# Fitting a nanobody to a Polyporales transporter

How can a binder cover hydrophobic side chains while satisfying the charged groups beside them? This site on a transporter from Polyporales poses that problem: its strands mix valine, leucine and aromatic residues with arginine and glutamate, next to a helical surface. All structures and binding outcomes here come from computation, not measurement.

Target sequence, possibly a single domain: MKLFHRKVQPWEVVEQQSVDAVPMFTEEEQAALDIVNVYDATMSGVYVFELKKVTNLRGAVAFARKTLLQDAATKGYNIFLFEGWKVTRLRRGKQQRAEVRYWGRPAYANKPAPRRQMPPFLAMLDNRND

Starting nanobody: EVQLVESGGGLVQAGGSLRLSCAASGFTVKDYTIGWYRQAPGKQRVVVASIPATGITDYSNSVKGRFTISRDNAKNTVYLQMNSLKPEDTAVYYCAKVLNTLNGGFWESEYYWGQGTQVTVSS

Predicted structure:
């Protein structure tokens, strides 16, 4: 059997960007959170996004974070103490996709965070030479 | 028609193994993220393992080292090899195709579920 006979095209990786293990709170902020439970492992997830004319990679990463945090909530956690992500842009002919891998260290805080938390370093996704 | 059909569930003693199959039709499994999910009685359905188009797999922490997700593109089938089973693994196991799309400026998840297969692990 010859693969070229079926005209199957593999997904081509066009671009990858990643951010690893970023602490989300200073030591002072962690003390103010009153953290009472820390999961002893990192949670992660992978999410696939169909890209068209309008891309929203910042939104895709934020959506991945929200989804993973909702999963952590089913296990009794409400924050991530450190977070990271990887965006892989894929192309196959005219089709484009992004695969976002997101991870974080779950914990439970008794007090609200001092500020709104967002995926770290999202501005990296805007820096393209085209 | 997108269809996902799970099989391979059953009753097994703790420490045992099972292999679940997810046979797909109406789409090509290698083009999507396919996930195995489980739902224990009275609990929410949660992700167990996933395999995206890149093939780089991911697992929930409760199953890492015990479960393996894999894909046979020729059979258009995704598998979940479950080893060292524990009673807390007892659940209905579902496979799903997921693709996130941008609608009106917001990302939305589109899930296509199978009907599920029961796994029961006795102590």
């Amino acid at each position: 059997m010859k693969l070229f006979h079926r005209k199957v095209q593999p997904w081509e990786v066009v671009e990858q960007q990643s951010v690893d293990a970023v602490p989300m709170f200073t030591e002072e902020e962690q003390a103010a959170l009153d953290i009472v439970n820390v999961y002893d492992a990192t949670m992660s997830g992978v999410y696939v996004f169909e890209l068209k004319k309008v891309t929203n990679l910042r939104g895709a990463v934020a959506f991945a974070r929200k989804t993973l945090l909702q999963d952590a909530a089913t296990k009794g956690y409400n924050i991530f103490l450190f977070e990271g992500w990887k965006v892989t842009r894929l192309r196959r002919g005219k089709q484009q996709r992004a695969e976002v891998r997101y991870w974080g260290r779950p914990a439970y805080a008794n007090k609200p965070a001092p500020r709104r938390q967002m995926p770290p370093f999202l501005a990296m996704l805007d820096n393209r030479n085209d | 028609e997108v269809q996902l059909v799970e099989s391979g569930g059953g009753l097994v003693q703790a420490g045992g193994s099972l292999r679940l199959s997810c046979a797909a039709s109406g789409f090509t499994v290698k083009d999507y993220t396919i996930g195995w999910y489980r739902q224990a009685p009275g609990k929410q359905r949660v992700v167990v393992a996933s395999i995206p188009a890149t093939g780089i797999t991911d697992y929930s922490n409760s199953v890492k080292g015990r479960f393996t997700i894999s894909r046979d593109n020729a059979k258009n089938t995704v598998y979940l090899q479950m080893n060292s089973l524990k009673p807390e693994d007892t659940a209905v196991y579902y496979c799903a195709k997921v693709l996130n799309t941008l609608n009106g400026g917001f990302w939305e998840s589109e899930y296509y579920w199978g009907q599920g297969t029961q796994v029961t692990v006795s102590s």

Numbering runs sequentially along each chain. Each trial is compared with the current lead, initially the starting nanobody.

## Trial 1: T54->H + L99->H

What happens with histidines in both CDR2 and CDR3?

Result: Predicted binding is greatly reduced. Binder T54 packs against target L90 and hydrogen-bonds to target E99, while binder L99 meets target V48 and E50. The variant has no reliable pose, and neither replacement can be blamed alone.

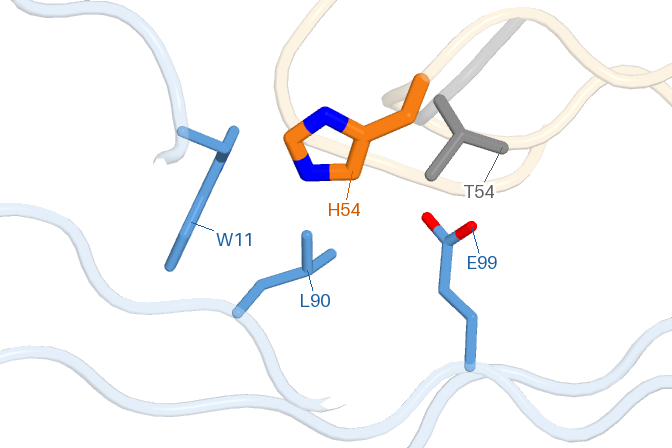
T54->H overlaid on the lead's pose near target W11, L90 and E99, with the old side chain gray, the new orange and the target blue. Each close-up shows one of several predicted models, with close polar atoms joined by dashes; a bond that most other predictions lack is treated as absent in the text.

## Trial 2: T33->G

Does this CDR1 position need a side chain?

Result: Glycine is predicted to impair binding. Threonine rests against target V48, and removing it probably leaves a gap, although the variant cannot be placed with confidence.

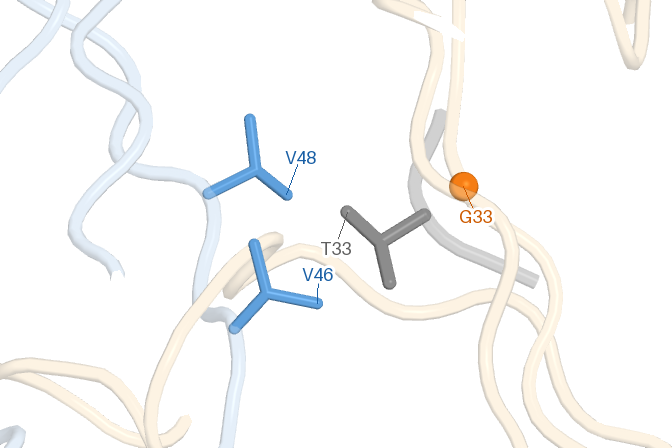
T33->G overlaid on the lead's pose beside target V46 and V48.

## Trial 3: D58->F

How does an aromatic ring compare with an acid in CDR2?

Result: The replacement is expected to reduce affinity sharply. Aspartate forms a salt bridge with target R101 and hydrogen bonds with target S44 and the G45 backbone. Phenylalanine's side chain can do neither, which may explain why no dependable pose emerges.

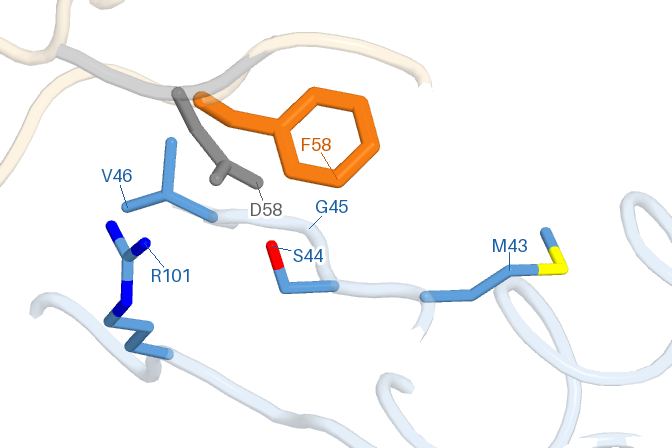
D58->F overlaid on the lead's pose among target S44, G45, V46 and R101.

## Trial 4: P52->Y + L99->R

What do two larger side chains with polar ends do?

Result: They are predicted to impair binding severely. In the lead, proline touches target V46 and E99, and leucine touches target V48 and E50. Arginine might in principle pair with that E50, but no trustworthy pose supports this, and the two effects cannot be separated.

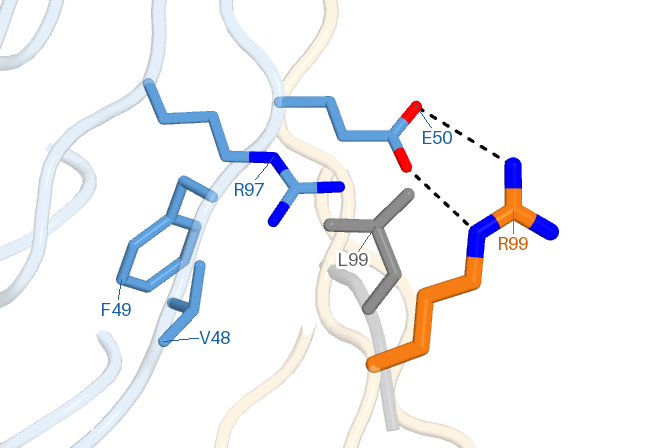
L99->R with target V48, F49, E50 and R97.

## Trial 5: P52->F

What about an aromatic replacement at position 52 alone?

Result: Predicted binding falls steeply. Proline's compact ring lies against target V46 and E99 and restricts the CDR2 backbone. Phenylalanine may crowd the site or alter the loop, though its placement is uncertain.

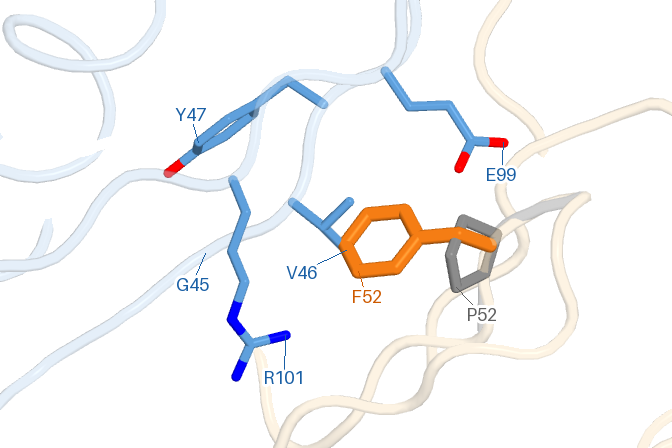
P52->F overlaid on the lead's pose near target V46, Y47, E99 and R101.

## Trial 6: D31->T

Can a neutral polar residue stand in for this CDR1 acid?

Result: Threonine is expected to reduce affinity greatly. Aspartate makes a salt bridge to target R92 and a backbone hydrogen bond to target R97. The variant has no convincing pose, and the lost charge pairing is a likely cause.

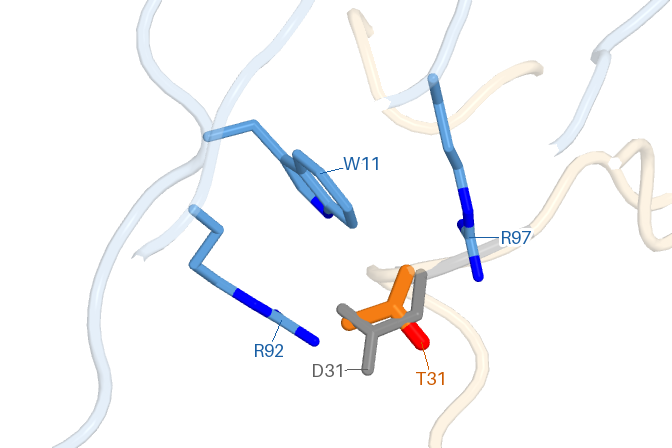
D31->T overlaid on the lead's pose with target W11, R92 and R97.

## Trial 7: T54->N

Are two small hydrogen-bonding residues interchangeable here?

Result: Asparagine is predicted to impair binding strongly. Threonine combines hydrogen bonds to target E99 with packing against target L90 and E99. Asparagine yields no reliable pose, suggesting that shape matters as well as polarity.

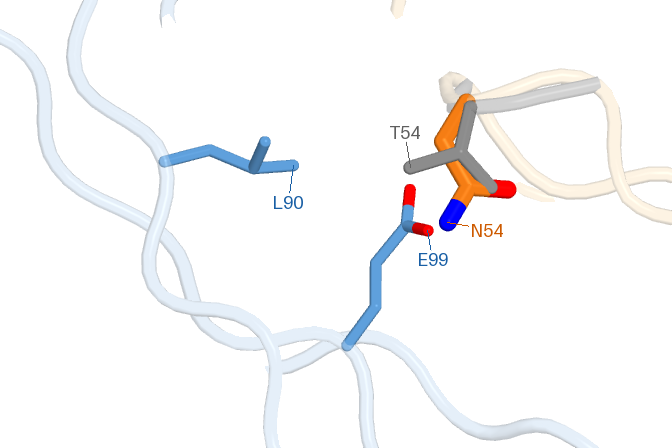
T54->N overlaid on the lead's pose beside target L90 and E99.

## Trial 8: K30->S + W107->V

What follows from shrinking side chains in CDR1 and CDR3?

Result: Predicted binding is improved, and this variant becomes the current lead. Binder position 30 only grazes target V8, before and after. Valine keeps tryptophan's contacts with target F49 and F63 but gives up those with N56, G59 and A60.

CDR3 also trades backbone hydrogen bonds: binder L102 gains one with target E50, while binder N100 loses one with target V48. Neither replacement can take sole credit.

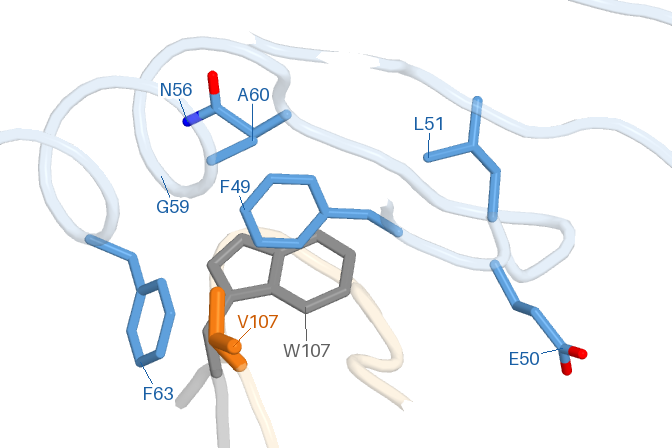
W107->V with target F49, N56, G59, A60 and F63.

## Trial 9: T33->V

What if a methyl group takes the place of threonine's hydroxyl?

Result: Valine is expected to enhance affinity and is carried forward. In the trial 8 design, threonine only brushes target V48, whereas valine packs against it, plausibly a better hydrophobic match. Binder G104 also gains a backbone hydrogen bond with target N56.

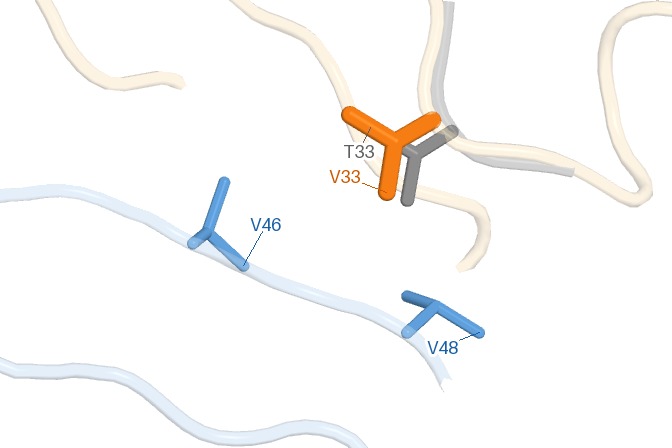
T33->V beside target V46 and V48.

## Trial 10: P52->F + V107->G

How does adding bulk in CDR2 combine with removing it in CDR3?

Result: Predicted binding is greatly reduced, with no dependable pose. Glycine removes the side chain that meets target F49 and F63. However, P52->F is damaging by itself in trial 5, so glycine's share is unknown.

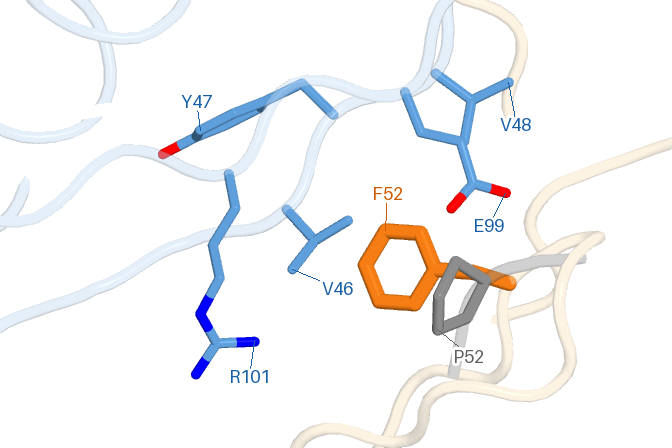
P52->F among target V46, Y47, V48, E99 and R101.

## Trial 11: L102->E

How does a negative charge fare at this CDR3 position?

Result: Glutamate is predicted to impair binding severely. Leucine nestles against target F49, L51, L57 and G59, with backbone hydrogen bonds to target E50 and K52. The variant cannot be placed reliably, perhaps because burying charge in this nonpolar patch is costly.

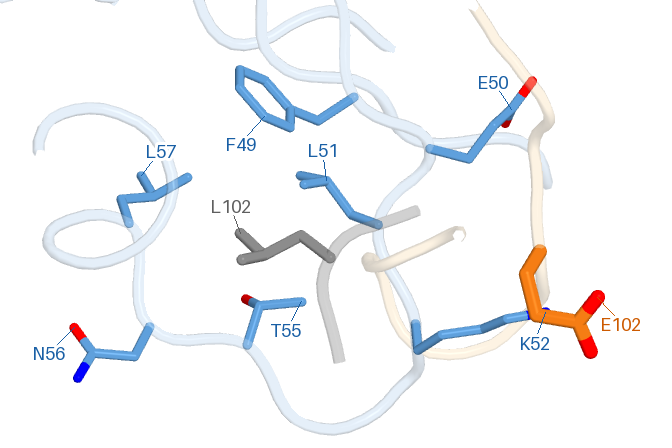
L102->E overlaid on the lead's pose near target F49, E50, L51, K52 and L57.

## Trial 12: V33->L

What does a longer aliphatic side chain do here?

Result: Leucine is expected to enhance affinity greatly and joins the current lead. Like valine, it contacts target V48. Binder D58 gains packing against target G45 and V46, while binder P52 loses its contact with that valine. Leucine may fill the space better, but the contacts alone do not explain so large a gain.

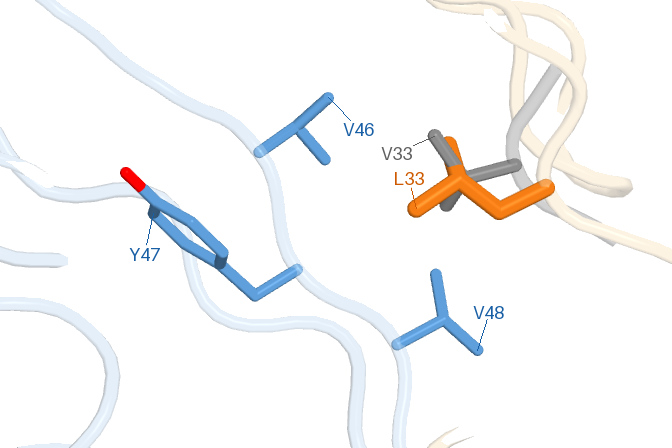
V33->L with target V46, Y47 and V48.

## Trial 13: L102->N

Can an uncharged amide of similar size substitute for leucine?

Result: Predicted binding is reduced. Leucine's packing against target F49, L51, L57 and G59 disappears along with its backbone hydrogen bonds, leaving asparagine only glancing contacts. This part of CDR3 seems to lose its hold.

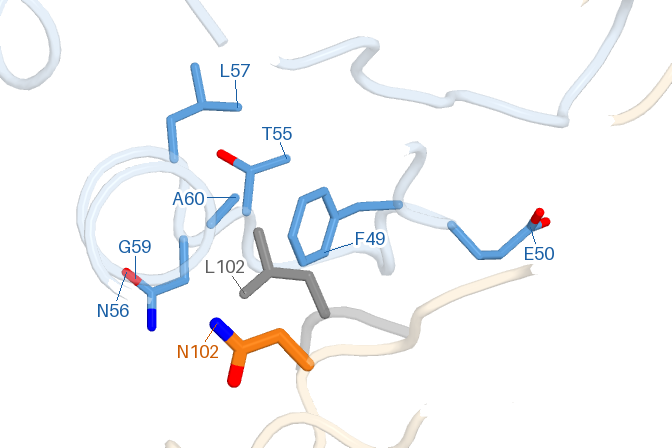
L102->N near target F49, E50, N56, L57 and G59.

## Trial 14: A53->I + V107->W

What happens when position 53 grows and tryptophan returns to 107?

Result: The pair is predicted to improve binding, and both replacements are kept. Alanine scarcely reaches target W11 and R97, whereas isoleucine packs against both, plus target V48 and L90. Tryptophan retains target F49 and F63 and adds L51, G59 and A60. Broader hydrophobic coverage probably helps, but the individual contributions are unresolved.

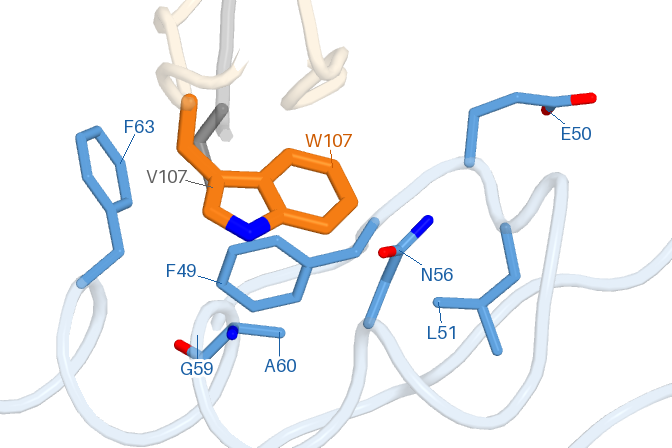
V107->W with target F49, L51, G59, A60 and F63.

## Trial 15: D31->A + L33->F

How does CDR1 respond to losing an acid and gaining a ring?

Result: The combination is expected to reduce affinity. Alanine makes backbone hydrogen bonds to target W11 and R97 but lacks the salt bridge to R92. Phenylalanine keeps leucine's contacts with target V46 and V48 but loses Y47. Either replacement could contribute.

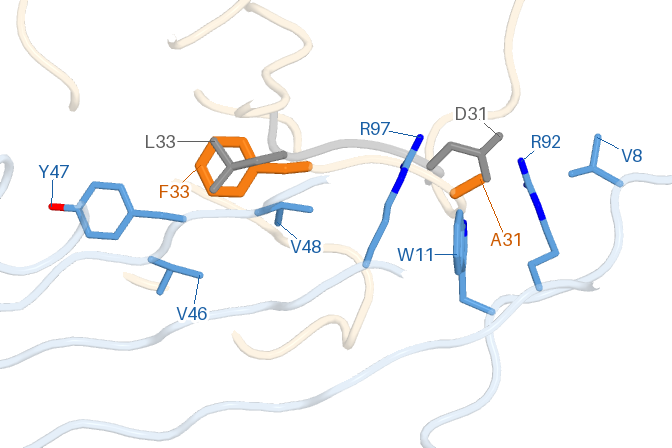
D31->A + L33->F with target W11, V46, Y47, V48, R92 and R97.

## Trial 16: L102->S

What does a small polar residue do at position 102?

Result: Predicted binding is essentially unchanged, and the current lead keeps leucine. In this lead, binder L102 merely skims target N56, and serine makes no lasting contact. Unlike in trials 11 and 13, there appears to be little packing to lose.

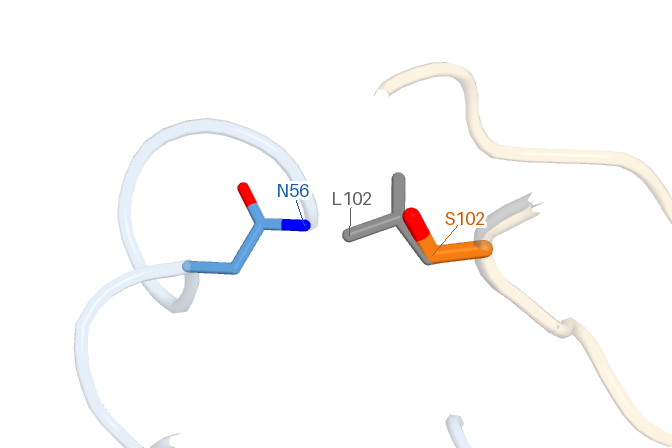
L102->S beside target N56.

## What the predictions favor

The best design overall comes from trial 14. It differs from the start by K30->S + T33->L + A53->I, and its predicted binding is greatly improved.

Final nanobody: EVQLVESGGGLVQAGGSLRLSCAASGFTVSDYLIGWYRQAPGKQRVVVASIPITGITDYSNSVKGRFTISRDNAKNTVYLQMNSLKPEDTAVYYCAKVLNTLNGGFWESEYYWGQGTQVTVSS

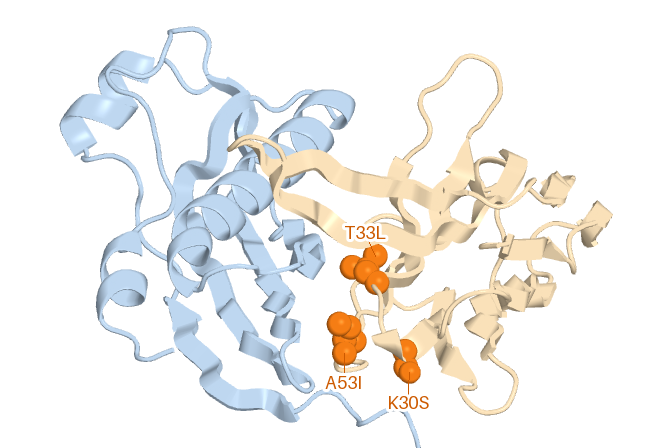
The final complex, with the target pale blue, the binder pale orange and side chains that differ from the start as orange spheres.

The predictions favor hydrophobic packing flanked by polar anchors. Leucine is the best residue tried at binder position 33, covering target V46, Y47 and V48. Binder I53 and W107 are favored as a pair, the first reaching target W11 and L90, the second target F49 and F63, although valine at 107 also supports an interface. Binder L99 and N100 lie along the target strand from V48 to E50, supplying packing and backbone hydrogen bonds.

The favored polar anchors are acids at binder positions 31 and 58, facing target R92 and R101, and threonine at 54, facing target E99. Compact proline is preferred at binder position 52.

The predictions argue against removing either acid, and against glycine at binder position 33, an aromatic ring at 52 or asparagine at 54. They also disfavor charged or polar residues at binder position 102 when it lies against the target's nonpolar patch.